# Mutating a nanobody against a TrmB-family protein

The surface this nanobody covers is part helix, part strand. It is rich in arginine and lysine, with greasy side chains lying between the charges, and it belongs to a TrmB N-terminal domain-containing transcription regulator from the TACK group of archaea.

Target sequence: MVGTMNILSVALKLLGMGRGEERLARHIYRKCGCTVSEIEKELKISRRTIYKNLIKLVKVGIVRRIPSEVNGRLAYMYHPLSSKELADLIKSRLDEVLGREEDVDSGTG

Starting nanobody: EVQLQASGGGLVQAGGSLRLSCAASGSTDGIITMAWYRQSPGKERELVAKSGYGRITYADSVKGRFTISNDAAKNTVDLQMNSLKPEDTAVYYCNAEWIDPDDPDGRSYDVWGQGTQVTVSS

Structure prediction before any mutation:
Amino acid sequence: MVGTMNILSVALKLLGMGRGEERLARHIYRKCGCTVSEIEKELKISRRTIYKNLIKLVKVGIVRRIPSEVNGRLAYMYHPLSSKELADLIKSRLDEVLGREEDVDSGTG
Amino acid sequence: EVQLQASGGGLVQAGGSLRLSCAASGSTDGIITMAWYRQSPGKERELVAKSGYGRITYADSVKGRFTISNDAAKNTVDLQMNSLKPEDTAVYYCNAEWIDPDDPDGRSYDVWGQGTQVTVSS
């Protein structure tokens, strides 16, 4: 996990994540997966604040949203990527930025 | 909550291009995916292109010809359709997967825009 946490830090900065998203992502990665109820208890923040930050992480792909079961009912687990998956995410985002650099320069600057 | 408005459909000759646009409004911070689907008469609605979870997915039939892209400044997702074929004729629908932050179970919901007709003539 040490190498994964270093790669996570790079991904968070590259994708423009703020301190709230970072705190949440690090917790999820350290725990190797969490439900919102677990995060609420462990970090002592409101569910509304959790979802605000979590949606950003899910949207950019830093965490996965996986259906699971808690006490016989549907619940979602928010799960880390592997080191390889994080590296692939970073490469994909860099390719998008570099591929679009040409269009911006040629169009207007 | 979230509303989607699609535009850009029309009639085009085979080999031509069209660009569809989907504008999102409302509580857009809850959107985790945006996608384009299409439906031809007598067929089920099928995924064309999807952006979300840090990746882009295309239907095999459109790979290399269609490109999905986001414009963060306008809260839009566009579908650039090149090298159009008569088989691409369909009603195209914009879709978003949206997490309601007030849902106690964190459920997501599909939000659909109105369809826009794309017709590709031989």

On the target, R48, Y51, I55, V58 and K59 lie in helix, while R65 and L74 lie in strands. The nanobody meets this face with its three binding loops, CDR1, CDR2 and CDR3. Its residues are numbered sequentially, not by an antibody scheme, and every mutation is in the nanobody. All structures and outcomes here are computed, not measured in the lab.

## 1. Is the nanobody a worse binder after P101L and D105P?

Yes, it is predicted to bind far worse than the start, and has no reliable binding position. In CDR3, P101 only grazed target Y51, while D105 formed a salt bridge with target R73. Removing that charge and moving a rigid proline along the loop could each be responsible.

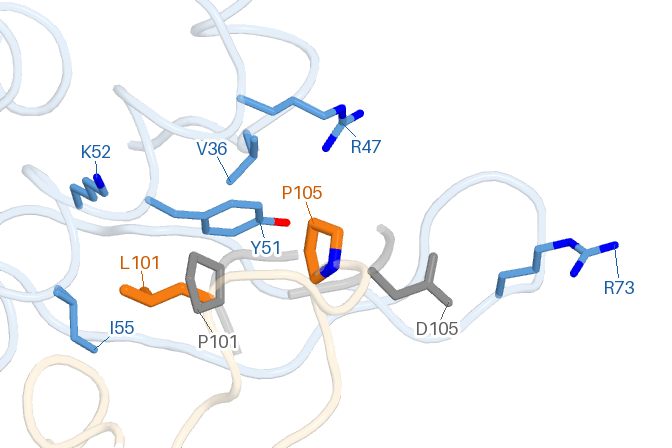
D105P and P101L near target Y51 and R73, with old side chains gray, new ones orange and target residues blue. Throughout, dashed lines are the polar contacts of just the one model drawn; a bond that most other predictions lack is treated as absent in the text.

## 2. Do I32L, Y53N and S108W reduce affinity for the target?

Yes, predicted affinity falls sharply. I32 in CDR1 and Y53 in CDR2 both rested on target V58, and S108 in CDR3 hydrogen-bonded to target R65. Asparagine offers less greasy surface, and tryptophan is much bulkier than serine, but the variant docks too uncertainly to single out a cause.

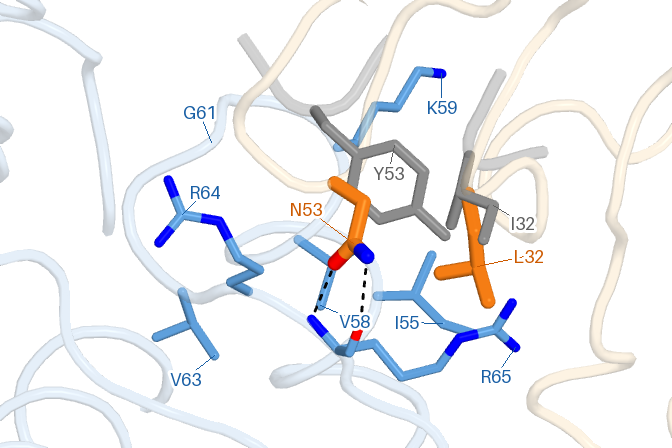
Y53N and I32L near target V58 and K59.

## 3. Would a variant with Y53K, I99E and G106F bind more weakly or more strongly?

Much more weakly, the prediction says, with no dependable pose. Lysine brings positive charge near target K59, glutamate replaces a CDR3 side chain that lay against target I55 and R65, and phenylalanine adds bulk where the backbone bonded to target Y51 and R65. Any of these could hurt.

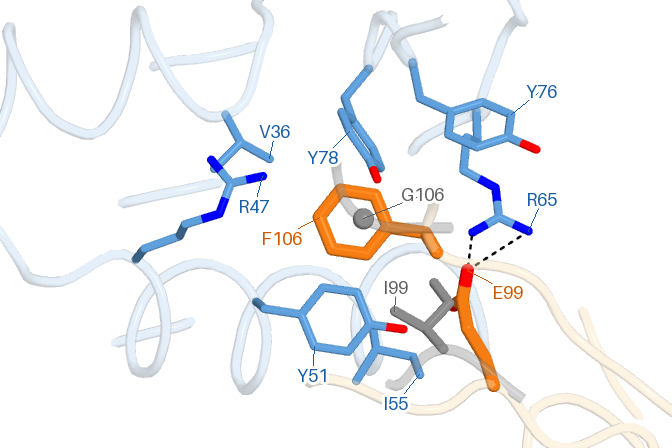
G106F and I99E near target Y51, I55 and R65.

## 4. True or false: G54V and D103N would boost affinity?

False, predicted affinity goes down. In CDR2, valine reaches target G61 and L89, but glycine's backbone hydrogen bond to target K59 disappears, as does the packing of nanobody Y53 on target V58. The new contacts seem a poor trade. Position 103, in CDR3, had only brushed target Y51 and now has no lasting contact.

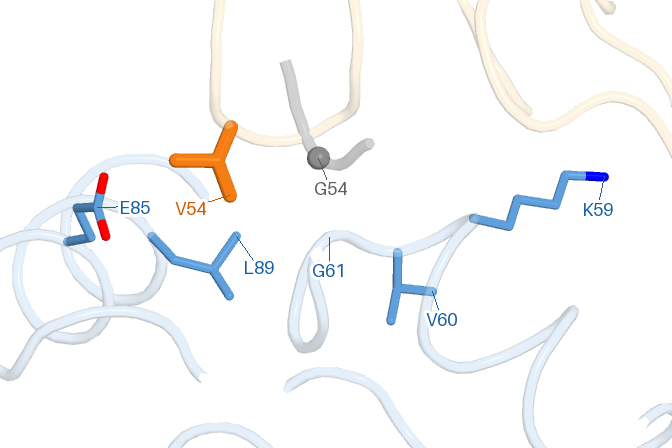
G54V near target K59, G61 and L89.

## 5. Does G106P leave us with a worse binder?

Yes, far worse in the prediction, which no longer places the nanobody convincingly. This CDR3 glycine hydrogen-bonded through its backbone to target Y51 and R65. Proline has no amide hydrogen and restricts the backbone, so it probably cannot hold the shape those bonds need.

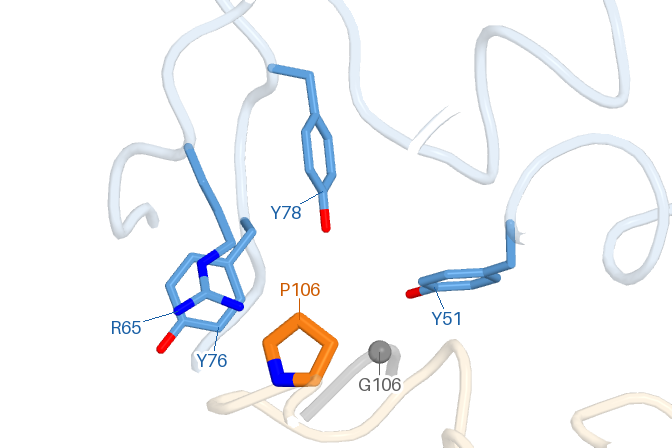
G106P near target Y51 and R65.

## 6. Do E97S, I99P and D105A lower affinity?

Yes, predicted affinity drops steeply, and the binding position becomes uncertain. CDR3 gives up the acids that paired with target R65 and R73, along with the isoleucine on target I55. Any of those losses could matter on a surface that is both basic and greasy.

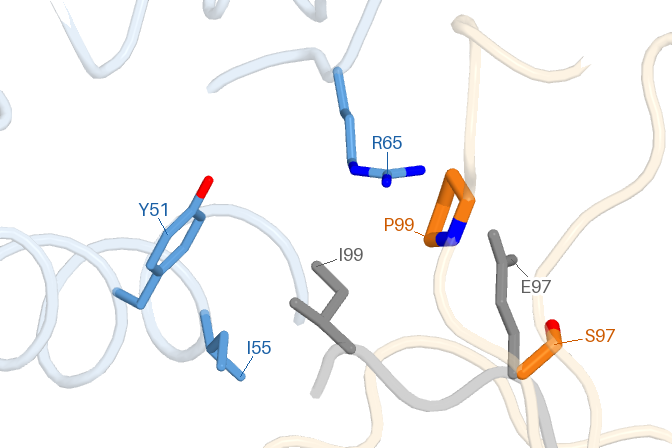
I99P and E97S near target I55 and R65, with the variant laid onto the earlier design's pose.

## 7. Would the I99L variant be weaker or stronger?

Stronger, by prediction. Leucine keeps this CDR3 position against target I55 and R65 and adds target Y51. It is the same size as isoleucine but branches farther from the backbone, which seems to help it reach the tyrosine ring. I99L is carried forward in the best design so far.

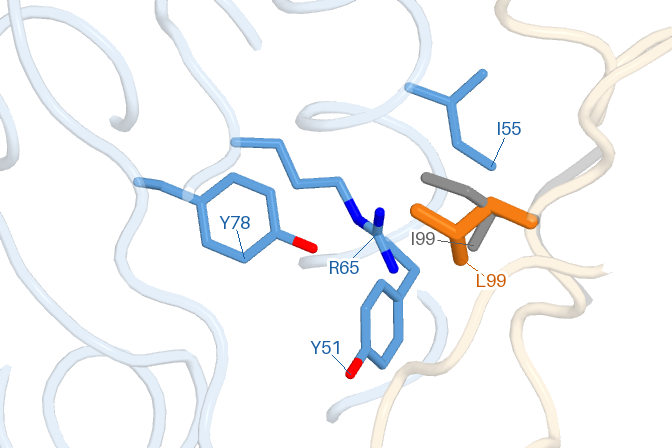
I99L among target Y51, I55 and R65.

## 8. True or false: P101V and D105I would raise affinity?

True, predicted affinity goes up. Both CDR3 residues were making only glancing contact, and in the best design so far D105 no longer bridges to target R73. Valine now sits against target R48 and Y51, while isoleucine leans on target L74 and bonds to Y51 through its backbone.

This hydrophobic packing apparently outweighs the contacts lost by nanobody I31, I32 and R107. Both mutations stay, and share the credit.

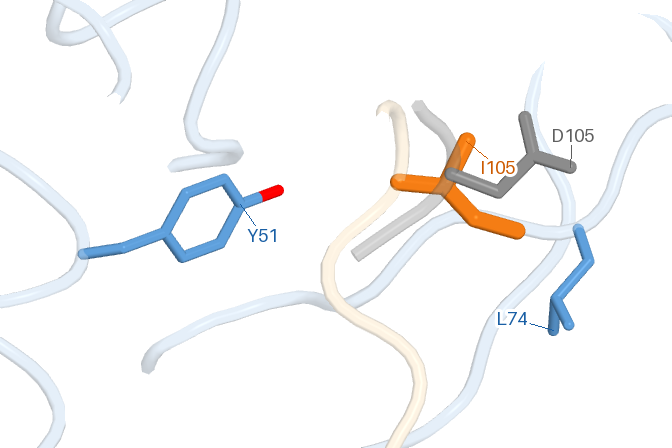
D105I beside target Y51 and L74.

## 9. Is binding worse after I32L, Y53G and Y58S?

No, it is predicted to be better. In CDR1, I32 had come to merely skim target V58 and K59, whereas leucine nestles against target I55, V58 and R65. In CDR2, glycine gives up the tyrosine's packing on target V58 but keeps the backbone bond to K59, and neither residue at position 58 holds a contact.

Removing the ring may make room for leucine, though no variant isolates this. All three mutations join the best design so far.

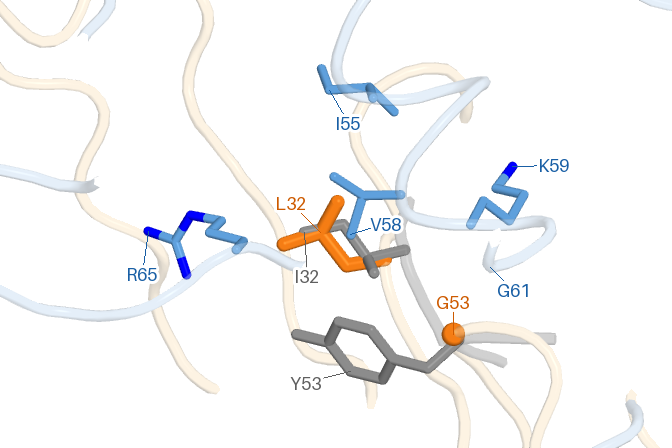
Y53G and I32L near target I55, V58, K59 and R65.

## 10. Do G52N and L99Q cut affinity?

Yes, predicted affinity decreases. Glutamine at 99 keeps target I55 but loses Y51 and R65, suggesting that a polar tip suits this spot poorly. Asparagine in CDR2 makes only faint contacts, and nearby G54 loses its bond to target K59. A new contact between nanobody V101 and target K52 does not appear to compensate.

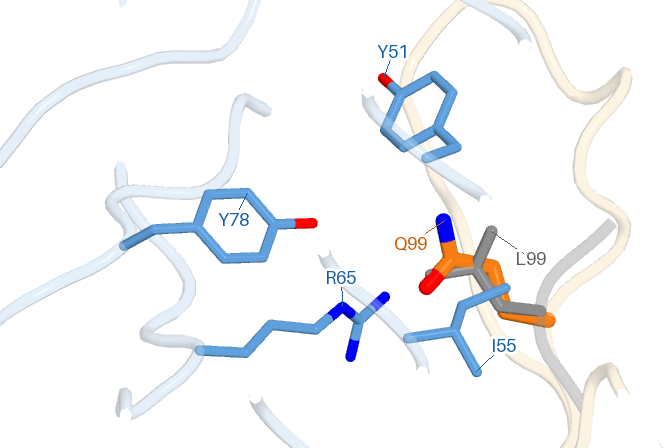
L99Q near target Y51, I55 and R65.

## 11. Would S58Y, L99I and V101P weaken or strengthen binding?

Weaken it, according to the prediction. All three restore starting residues. Isoleucine loses target Y51 and proline only grazes target R48 and Y51, undoing packing gained in trials 7 and 8. The CDR2 tyrosine reaches the target's own D105, seemingly too little to make up the difference.

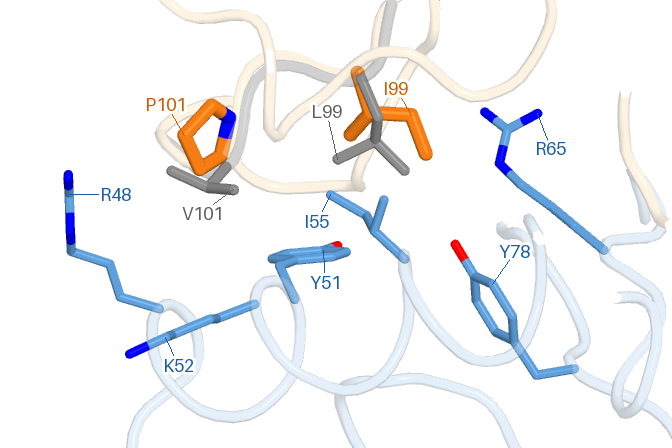
L99I and V101P near target R48, Y51 and I55.

## 12. True or false: V101P, D102E and R107Y would improve affinity?

False, predicted affinity falls a long way. Glutamate preserves the salt bridge to target R48, and tyrosine settles on target L74, which arginine only brushed. But proline loosens the packing at 101, and nanobody I105 loses both target Y51 and L74. The tyrosine may be displacing it.

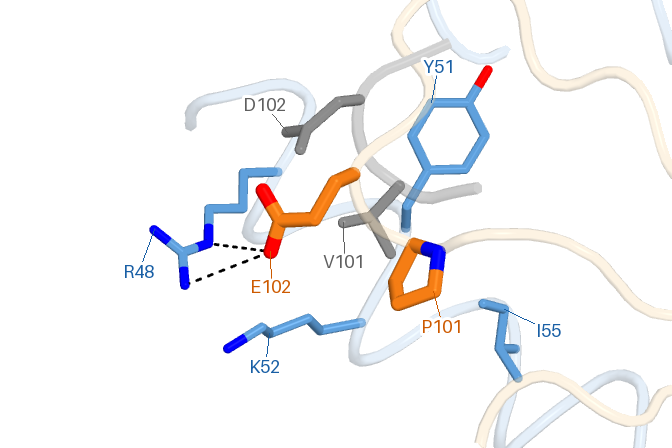
V101P and D102E near target R48 and Y51.

## 13. Do L32M and G54S make a poorer binder?

Yes, it is predicted to bind worse. Methionine meets the same target residues as leucine. Serine reaches target L89, but nanobody positions 53 and 54 both lose their backbone bonds to target K59. Together with trial 4, this suggests that the loop needs glycine's backbone freedom at 54, though neither trial changes it alone.

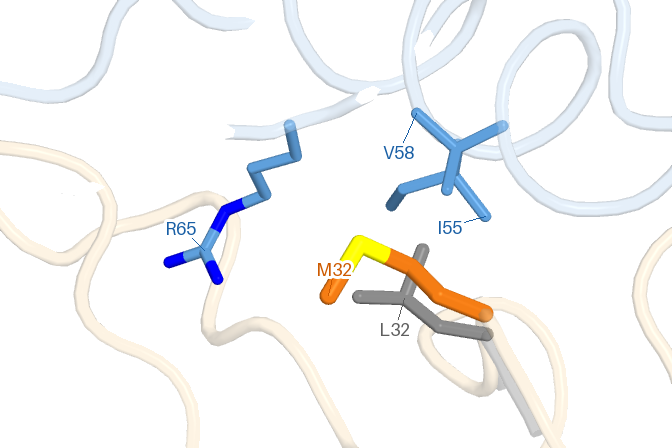
L32M against target I55, V58 and R65.

## 14. Do T28S and R55K reduce affinity?

No, predicted affinity holds about steady. T28 in CDR1 hardly met target K59, while R55 in CDR2 lay on target G107, close to the like charge of target R64. Neither replacement keeps a stable contact, so lost packing and eased repulsion may cancel. The mutations are not kept.

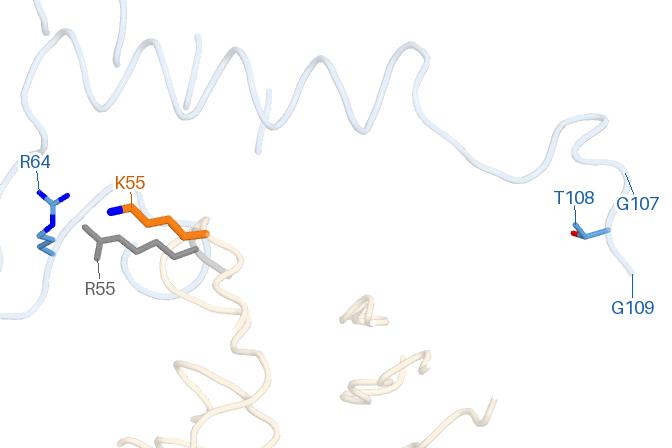
R55K near target R64 and G107.

## 15. Would a variant with D29E and S58Y be weaker or stronger?

Probably neither, as predicted binding is roughly equal. The longer CDR1 acid skims target K52 and I55, much as aspartate skimmed I55 and K59, and forms no salt bridge. This time the tyrosine at 58 finds no lasting partner. The best design so far is unchanged.

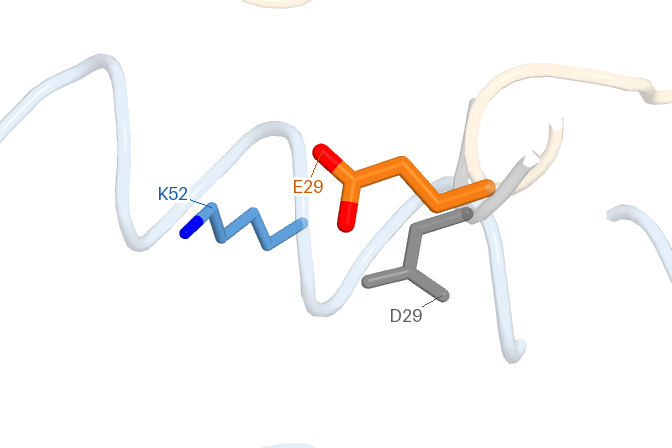
D29E near target K52.

## 16. True or false: D29A and D102I would boost affinity?

False, predicted affinity declines. Position 29 stays at the fringe of the interface. In CDR3, isoleucine cannot replace the salt bridge to target R48, and neighboring V101 loses that arginine too. The missing charge at 102 is the likelier cause.

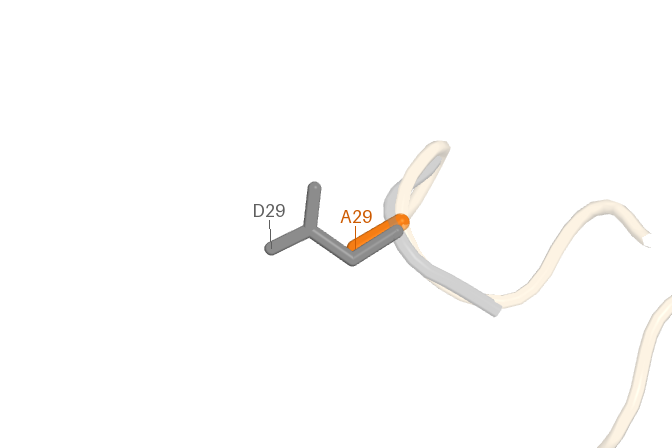
D29A, with no target residue close enough to be drawn.

## 17. Is the nanobody worse off after I105P and R107E?

Yes, it is predicted to bind far worse. Proline loses the packing on target L74 and the backbone bond to target Y51, perhaps because it has no amide hydrogen. Glutamate lies against target L74 and Y76 without a charged partner, and nanobody V101 slips off target R48.

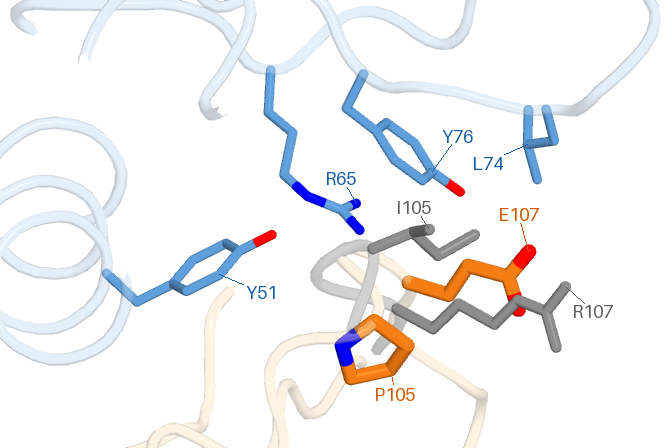
R107E and I105P near target Y51, L74 and Y76.

## 18. Do I31Y, L99I and V101F lower affinity?

Yes, predicted affinity drops sharply. In CDR1, tyrosine trades a backbone bond to target K59 for packing. Isoleucine keeps leucine's partners this time, and phenylalanine adds target I55. Yet nanobody D102, I105 and S108 lose their bonds to target R48, Y51 and R65, respectively. The large ring at 101 may push CDR3 out of place.

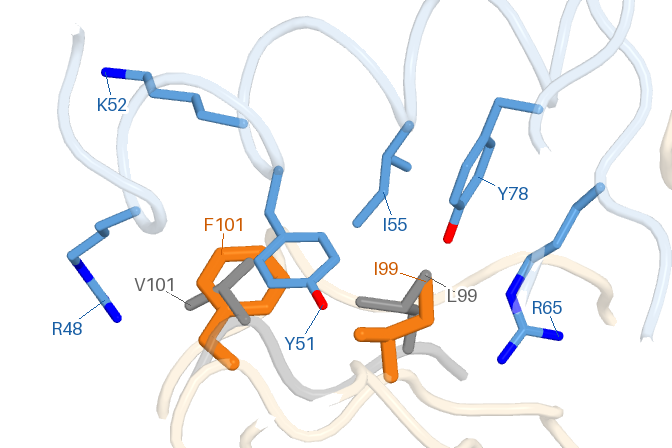
L99I and V101F near target R48, Y51 and I55.

## 19. Would the G53V variant bind more weakly or more strongly?

More weakly, the prediction says. Valine keeps the CDR2 backbone bond to target K59 and adds packing on target V58, while nanobody R107 gains target L74. These contacts do not explain the decline, though a branched side chain might strain the loop.

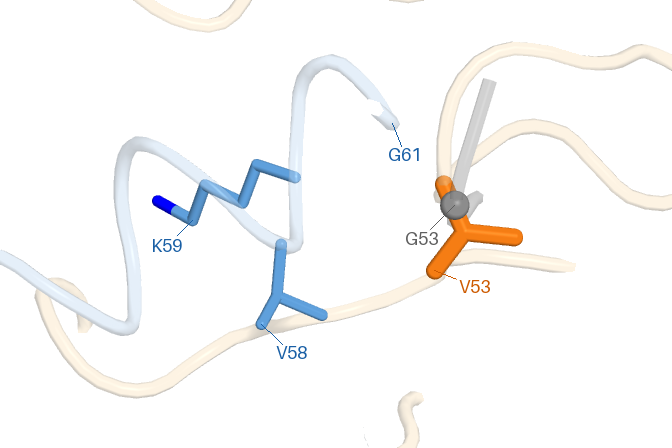
G53V near target V58, K59 and G61.

## What this target wants from a binder

The best design overall comes from trial 9. It carries I32L, Y53G, Y58S, I99L, P101V and D105I, and is predicted to bind far better than the start, with a confidently modelled interface.

Final nanobody: EVQLQASGGGLVQAGGSLRLSCAASGSTDGILTMAWYRQSPGKERELVAKSGGGRITSADSVKGRFTISNDAAKNTVDLQMNSLKPEDTAVYYCNAEWLDVDDPIGRSYDVWGQGTQVTVSS

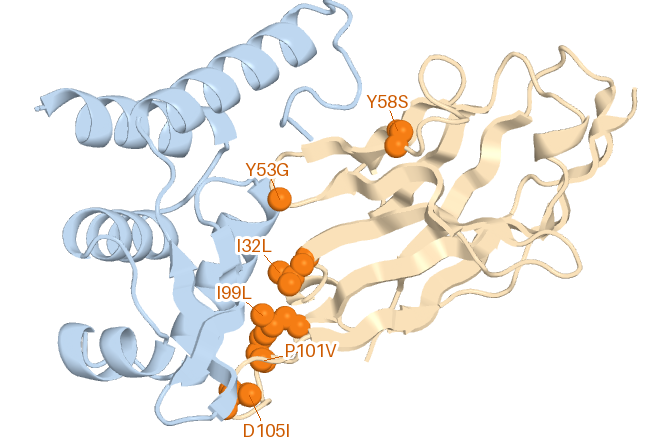
The final complex, with the target pale blue, the nanobody pale orange and side chains that differ from the start as orange spheres.

The predictions favor medium-sized aliphatic side chains at the heart of the interface. Nanobody L32 and L99 cover target I55 and R65, with L32 also reaching V58 and L99 reaching Y51. Nanobody V101 rests on target R48 and Y51, and I105 on target L74. The evidence is cleanest for leucine at 99, which was tested alone.

Around that core, the favored design pairs acids with arginines: nanobody E97 with target R65, and D102 with target R48. Nanobody S108 adds a hydrogen bond to target R65. Backbone bonds do much of the rest, from nanobody I31, G53 and G54 to target K59, from P104 to target R47, and from I105 and G106 to target Y51. The predictions favor glycine at 53, 54 and 106, while positions 28, 29, 55 and 58 look tolerant of the swaps tried.

They argue against proline at 105 or 106, a polar residue at 99, a large ring at 101 and loss of the acid at 102, although most of those mutations came with others. Above all, they disfavor extra packing bought at the cost of existing hydrogen bonds and salt bridges.